# Editing a minibinder against a DUF3077 protein

The target is the DUF3077 domain-containing protein from Neisseria cinerea.

Target sequence: MSSIQTTTIPAALASNAADALFFTERLTDDLQNLIVAARVLHQSKDNHYAVAGLLETAARLLEDFTEFPSFPCLSEMVEQLNAAASLPASDPAP

Starting binder: SSSRIARRRRRRRRRARRRSRSREDFEEGEYEVDVDVLSRVSDFIKDLTEFIPEIIRAFITGDPDETQDLMKEFLEPIDNLKDFLKEAREDRAD

Predicted starting complex, target first:
């Protein structure tokens, strides 16, 4: 609630921020499914290569996510938004 | 390893250059953006990208109890992040 800010920013920045949140939700679902499956399969030594494949896939998804909408894009968005929020009039007095 | 880093940097540069060329992307307006949510997502993604190599290391060294424990530890912040994102989305949608 109090972290939500109405600021004057480029439309693309606002759109990219919303997209980043949406894609992060998709990423967390995918990672959860991969690691849950890996955990179940890891209970048997017969599944060694399947577990390796699931873990490698999770690593690849995270690496790809840092590209589109990448972790560097998230850091740049946060930096730009924090700069806008640091304006002297942004501090609400009681 | 170095070839992966070069490929990631190439993808990021192409995406950033493409986005910055649109003049509509520089139009400003008043937008509600939750900077704290984006910052927490950025921190979580950074932590997750370091966590997967730890699981893979334990898996490769053949310590099944450590591997199981690390996978469980990985799933807990995923669940917390999903709940946090769901709450943040509901606050914006309302």
């Amino acid at each position: 609630m109090s972290s939500i800010q109405t600021t004057t920013i480029p439309a693309a920045l606002a759109s990219n921020a919303a997209d980043a949140l949406f894609f992060t939700e998709r990423l967390t679902d995918d990672l959860q499914n991969l690691i849950v499956a890996a955990r179940v399969l890891h209970q048997s030594k017969d599944n060694h290569y399947a577990v390796a494949g699931l873990l490698e896939t999770a690593a690849r998804l995270l690496e790809d996510f840092t590209e589109f909408p990448s972790f560097p894009c998230l850091s740049e968005m946060v930096e730009q938004l924090n700069a806008a929020a640091s304006l002297p009039a942004s501090d609400p007095a009681p | 390893s170095s070839s992966r880093i070069a490929r990631r940097r190439r993808r990021r540069r192409r995406r950033a250059r493409r986005r910055s060329r649109s003049r509509e992307d520089f139009e400003e307006g008043e937008y509600e953006v939750d900077v704290d949510v984006l910052s927490r997502v950025s921190d979580f993604i950074k932590d997750l990208t370091e966590f997967i190599p730890e699981i893979i290391r334990a898996f490769i060294t053949g310590d099944p109890d450590e591997t199981q424990d690390l996978m469980k530890e990985f799933l807990e912040p995923i669940d917390n992040l999903k709940d946090f994102l769901k709450e943040a989305r509901e606050d914006r949608a309302d």

Every structure and effect on binding here is a computed estimate, not a measured result.

## G29→D, K46→M, L75→K

Q: In the binder, loop residue G29 pairs backbones with target I9, K46 in helix 2 touches target F71, and L75 in helix 3 rests against target Q32, I35 and V36. Are these edits neutral for binding?

A: No, they are predicted to be detrimental, and the starting design stays. Binder D29 and M46 make no steady contact, and K75 keeps only target V36. Lysine probably suits this largely nonpolar patch poorly, though any of the losses could matter.

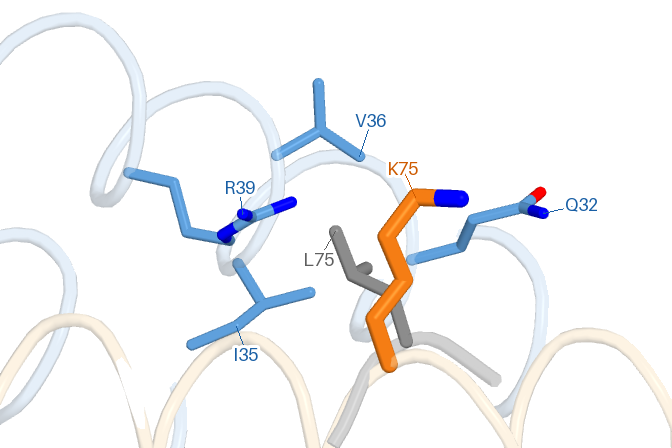
Binder L75→K near target Q32, I35, V36 and R39, with the old side chain gray, the new one orange and target residues blue. Throughout, dashed lines are the polar contacts of just the one model drawn; the description keeps to bonds found in a majority of the models.

## R4→A, R15→K, D25→E, V33→F

Q: Of these binder residues, only loop V33 engages the target, at Q5, A14 and L81. Is this variant a better binder than the starting design?

A: No, they are predicted to be on par, so the edits are dropped. Binder F33 meets target I9, A17 and L81, and its backbone bond moves from target Q5 to T7. The loop seems to trade one pairing for a comparable one.

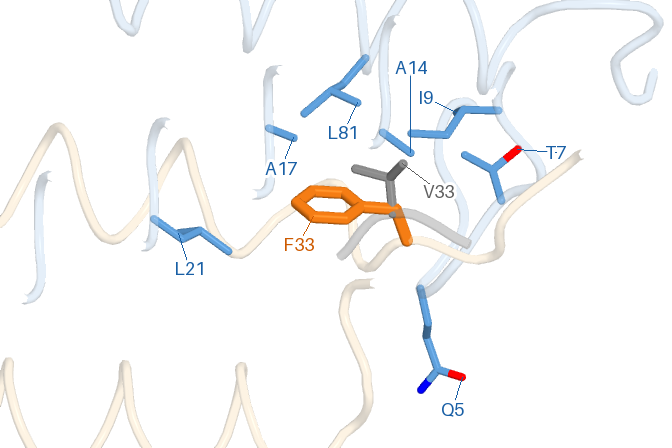
Binder V33→F near target Q5, T7, I9, A14, A17 and L81.

## E32→R, T49→K, I52→V, F59→H

Q: Binder loop residue E32 touches target I4 and T6. In helix 2, T49 grazes target L62 and T66, I52 meets target A59 and L62, and F59 sits among target H42, H48, V51, A52 and L55. True or false: this variant no longer binds as well as the starting design.

A: False; it is predicted to bind better and becomes the best design so far. Binder H59 keeps most of phenylalanine's neighbors and hydrogen-bonds to target H48, while K49 bonds to target T66. V52 retains target A59, and R32 only brushes target L21. The binder shifts, bringing its Y31 to target L21, F22 and E25. The new hydrogen bonds plausibly help, but no edit can be credited alone.

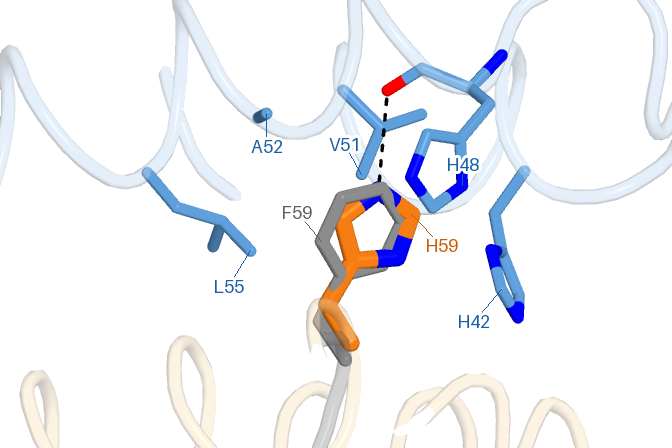
Binder F59→H near target H42, H48, V51, A52 and L55.

## R13→K, F74→Q, D79→S

Q: Binder R13 in helix 1 bonds to the backbone of target S70. In helix 3, F74 covers target L31 and I35, and D79 bonds to target Q32. Does this variant bind more tightly or more loosely than the best design so far?

A: More loosely, by prediction, so it is dropped. Binder K13 loses its contact, and Q74 and S79 hardly reach the target. Losing both nonpolar cover and hydrogen bonds is the likely cost.

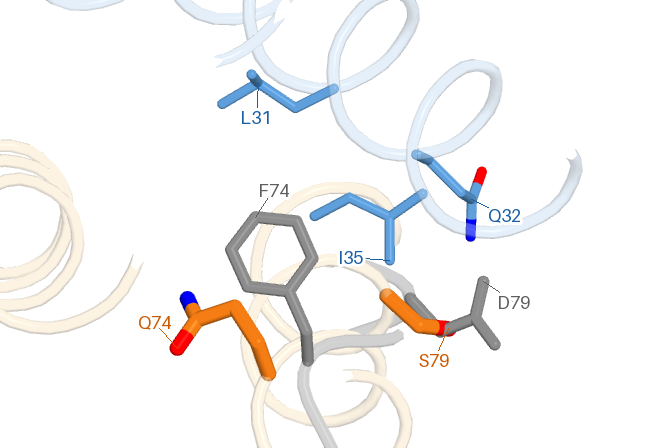
Binder F74→Q and D79→S near target L31, Q32 and I35.

## R8→I, R19→P, Y31→L, Q68→E

Q: Binder R8 in helix 1 grazes target F23, and loop R19 has no steady partner. Y31 meets target L21, F22 and E25, and Q68 in helix 3 engages target R39 and H42. Would binding suffer with these edits?

A: No, it is expected to hold steady, and they are not kept. Binder L31 moves to target A14, and E68 forms a salt bridge with target R39. The tyrosine's contacts appear replaceable.

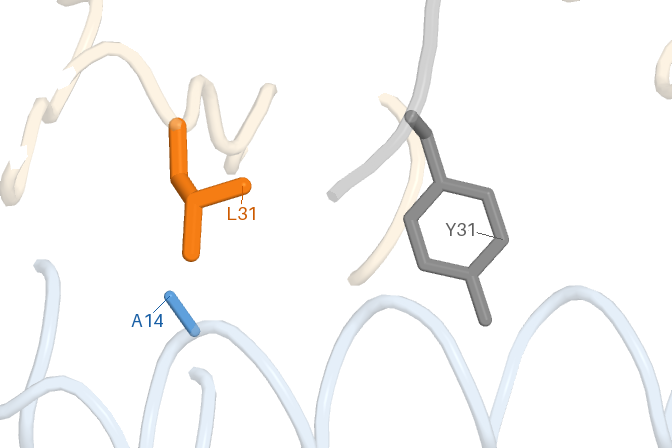
Binder Y31→L near target A14, with the old binder laid onto the new pose.

## R13→Y, V33→F, V41→W, M71→V

Q: Binder R13 bonds to target S70, and V33 touches target A17. V41 in helix 2 nestles against target L21 and T24, while M71 in helix 3 spans target I35, A38, R39, H42 and L55. Should I expect these edits to boost binding?

A: No, expect a steep decline; the variant is discarded. It cannot be placed reliably on the target, so contacts offer no explanation. Tryptophan may be too bulky at binder position 41, or valine too short at 71.

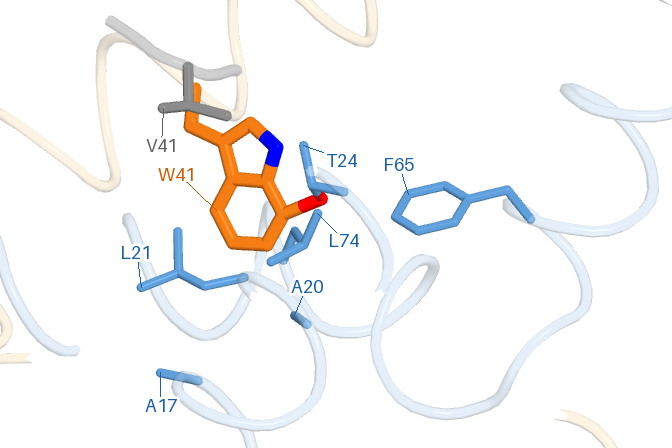
Binder V41→W near target A17, A20, L21, T24, F65 and L74.

## R19→A, S20→G, F26→K, I78→V

Q: Binder loop residues R19, S20 and F26 lack steady partners, while I78 in helix 3 touches target T28, L31 and Q32. Are these edits neutral?

A: Yes, they are predicted to be neutral and are not kept. Binder V78 retains only target T28, suggesting that a slightly smaller nonpolar residue suffices here.

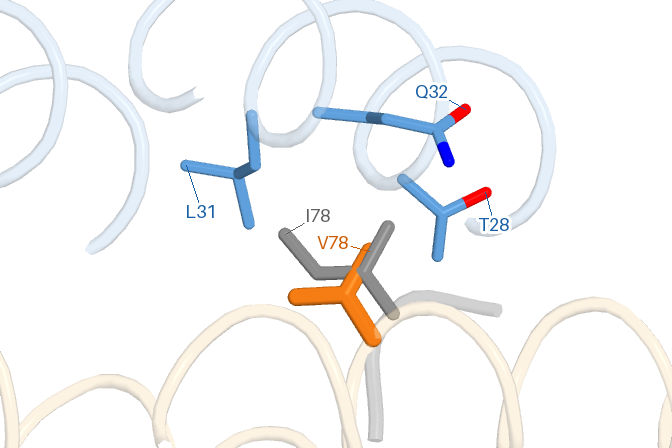
Binder I78→V near target T28, L31 and Q32.

## R11→P, R19→E, Q68→M

Q: Binder R11 in helix 1 and R19 make no lasting contact; Q68 bonds to target R39 and touches target H42. Is this a better binder than the best design so far?

A: No, the prediction puts them level, and the variant is dropped. Binder M68 lies against target R39 and H42, perhaps replacing the hydrogen bond with nonpolar contact.

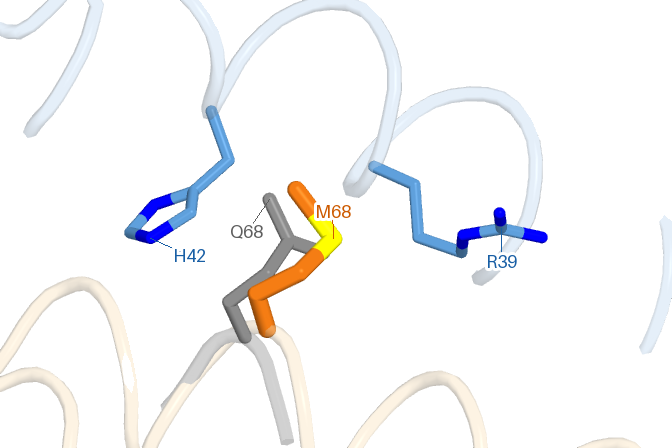
Binder Q68→M near target R39 and H42.

## R9→W, V33→Y, K82→T

Q: Binder R9 in helix 1 touches target S70, and V33 touches target A17. K82 in helix 3 meets target T28 and Q32 and pairs charges with target D29. True or false: these edits weaken binding.

A: False; modelled binding is about as good, and they are not kept. Binder W9 finds target F23 and F65, possibly compensating as Y33 disengages and T82 only skims target T28.

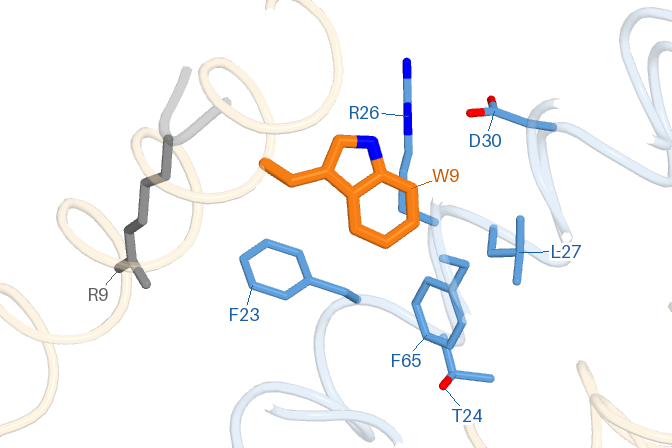
Binder R9→W near target F23 and F65, with the old binder laid onto the new pose.

## R19→M, D34→P, K49→R

Q: In the binder's loop, R19 is free and D34 grazes target L81; K49 touches target L62 and bonds to target T66. Does this variant bind more tightly or more loosely?

A: Neither; it is predicted to bind about as well and is dropped. Binder R49 adds a salt bridge with target E67, and M19 reaches target F22. Binder Y31 loses its contacts, so gains and losses may cancel.

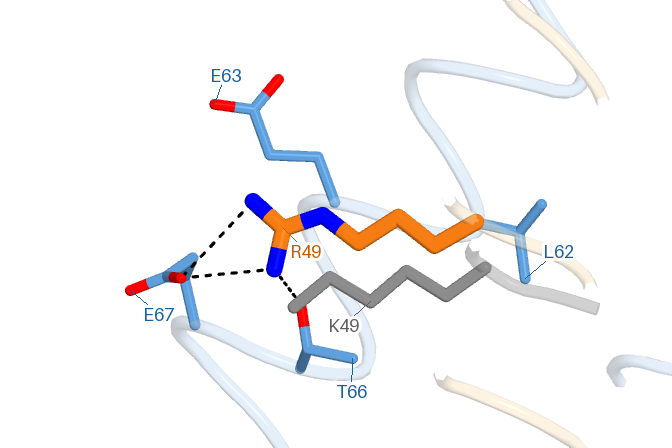
Binder K49→R near target L62, E63, T66 and E67.

## R9→V, R19→G, V41→K

Q: Binder R9 touches target S70, R19 is free, and V41 sits against target L21 and T24. If these edits were made, would binding suffer?

A: Yes, predicted binding suffers badly, and they are discarded. Binder K41 bonds to the backbone of target L21, V9 makes no steady contact, and the binder shifts. A long, charged side chain probably fits poorly in valine's largely nonpolar spot.

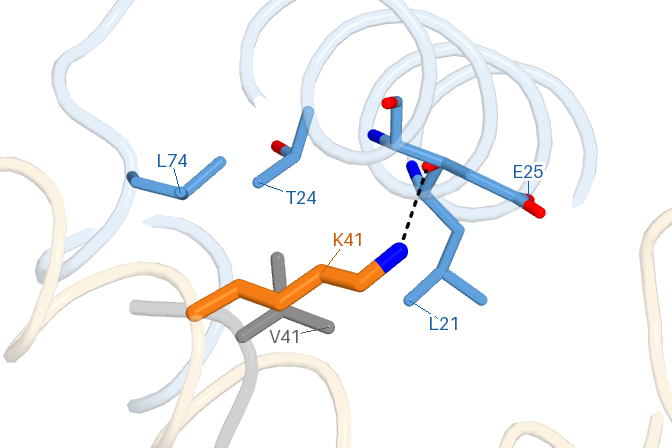
Binder V41→K near target L21, T24, E25 and L74.

## R13→Y, V41→L, I78→H, D79→N

Q: Binder R13 bonds to target S70, V41 touches target L21 and T24, I78 meets target T28, L31 and Q32, and D79 bonds to that same Q32. Is a boost likely from these edits?

A: No, expect a decline; they are dropped. Binder Y13 finds target F23 and F71, and N79 keeps its bond. However, L41 loses target L21, and H78 loses target L31 while bonding to target T28. Poorer nonpolar fit at either site may be responsible.

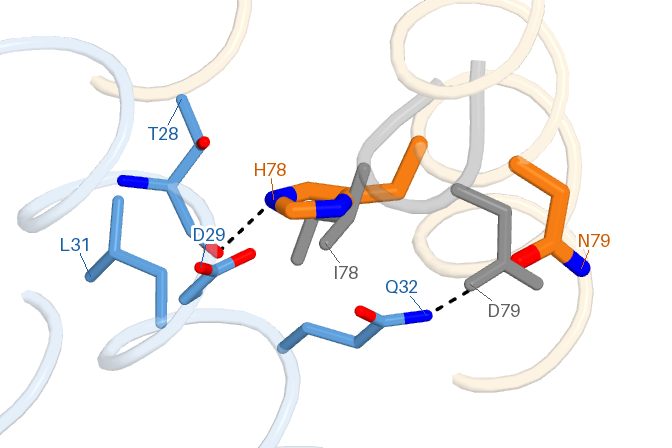
Binder I78→H and D79→N near target T28, D29, L31 and Q32.

## R10→L, R32→F, K72→E, L75→I

Q: Binder R10 in helix 1 is free, and R32 brushes target L21. In helix 3, K72 lies against target R39, and L75 against target Q32, I35 and V36. Is this change neutral?

A: Yes, it is computed to be neutral and is not kept. Binder E72 forms a salt bridge with target R39, but binder Q68 loses its bond to that arginine, perhaps an even trade. I75 preserves nonpolar contact with target I35.

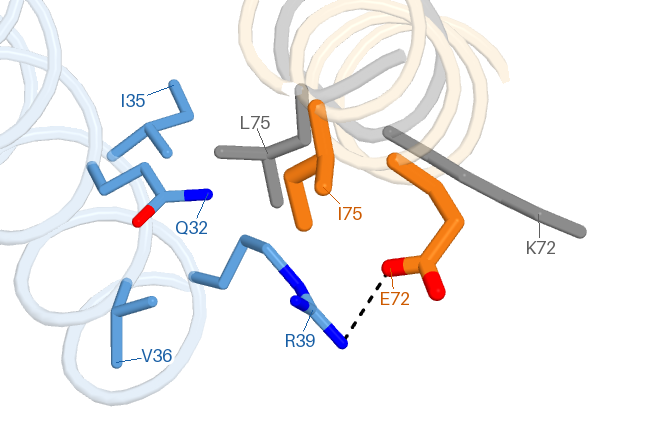
Binder L75→I and K72→E near target Q32, I35, V36 and R39.

## R19→L, F26→V, L48→I, H59→I

Q: Binder R19 and F26 are free, L48 in helix 2 touches target L62, and H59 bonds to target H48 beside target V51, A52 and L55. Is this a better binder than the best design so far?

A: No, it is predicted to be far poorer and is discarded. Binder I48 still touches target L62, while I59 keeps the nonpolar neighbors but loses target H48 entirely. This points to the histidine's hydrogen bonds, without isolating them.

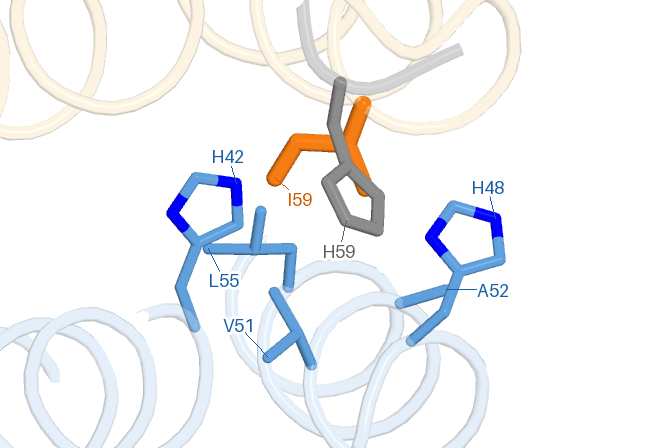
Binder H59→I near target H42, H48, V51, A52 and L55.

## V35→A, L38→I, K82→Q

Q: In binder helix 2, V35 touches target L81 and N82, and L38 meets target A17, L21, M77 and L81. K82 engages target T28, D29 and Q32. True or false: this variant binds less well than the best design so far.

A: False; predicted binding improves, and the edits carry forward. Binder A35 keeps target L81, I38 exchanges target M77 for L74 and V78, and Q82 hydrogen-bonds to target T28, D29 and Q32. Isoleucine may fit better between the target's helices, and glutamine's amide can both donate and accept bonds, but their contributions cannot be separated.

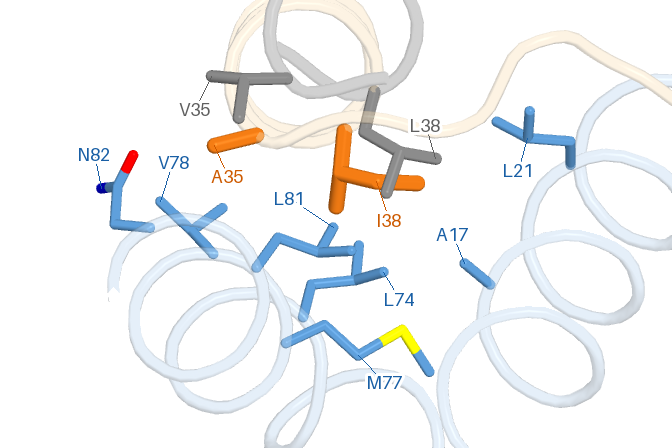
Binder L38→I and V35→A near target A17, L21, L74, M77, V78, L81 and N82.

## E28→K, S39→A, K72→E

Q: Binder loop residue E28 is free, S39 in helix 2 touches target V78, and K72 touches target R39. Do these edits tighten or loosen binding?

A: Neither, by prediction, so they are dropped. Binder A39 keeps target V78, while K28 and E72 form salt bridges with target D19 and R39, respectively. Hydrogen bonds lost by binder Q68 and Q82 may offset these.

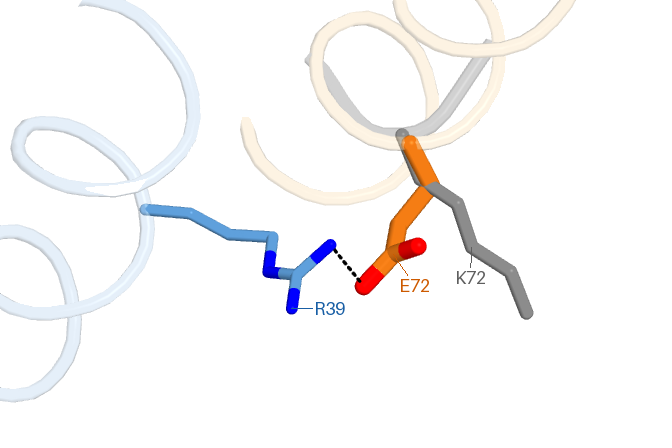
Binder K72→E near target R39.

## R12→Y, D34→L, V41→I, Q68→D

Q: Binder R12 in helix 1 is free, D34 grazes target L81, V41 meets target L21 and T24, and Q68 engages target R39 and H42. Would binding suffer with these edits?

A: Yes, it is predicted to suffer, and they are dropped. Binder Y12 and L34 settle against target F22 and L81, respectively, but I41 loses target L21, and D68 loses target H42 while pairing with target R39. Even a little extra bulk at binder position 41 may hurt, as may the shorter aspartate.

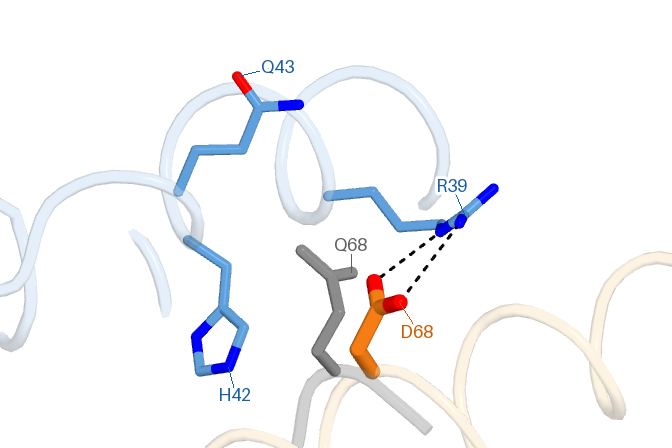
Binder Q68→D near target R39, H42 and Q43.

## The resulting design

The overall best design carries E32→R, V35→A, L38→I, T49→K, I52→V, F59→H and K82→Q, and is predicted to bind far better than the start.

Final binder: SSSRIARRRRRRRRRARRRSRSREDFEEGEYRVDADVISRVSDFIKDLKEFVPEIIRAHITGDPDETQDLMKEFLEPIDNLQDFLKEAREDRAD

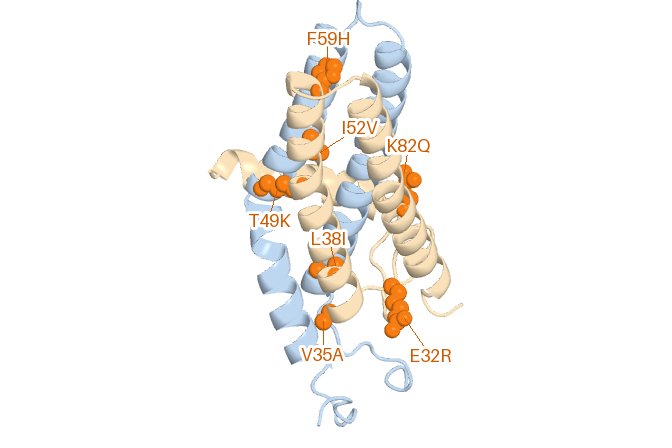
The final complex, with the target pale blue, the binder pale orange and side chains that differ from the start as orange spheres.

## What this target wants

The predictions favor nonpolar faces on binder helices 2 and 3. Binder I38 and V41 cover the area around target L21, while binder I45, L48 and V52 follow target F65, L62 and A59. Binder M71, F74, L75 and I78 line the target helix from T28 to H42.

Around this core, they favor hydrogen-bonding side chains: binder H59 for target H48, K49 for target T66, and D79 and Q82 for the area around target Q32. Binder helix 1 and the following loop tolerate many edits, and no variant that adds a salt bridge to target R39 improves predicted binding.

The predictions argue against enlarging binder V41, since every variant that does so fares worse, although always alongside other edits. With the same caution, they disfavor isoleucine at binder position 59 and polar residues at 74, 75 and 78.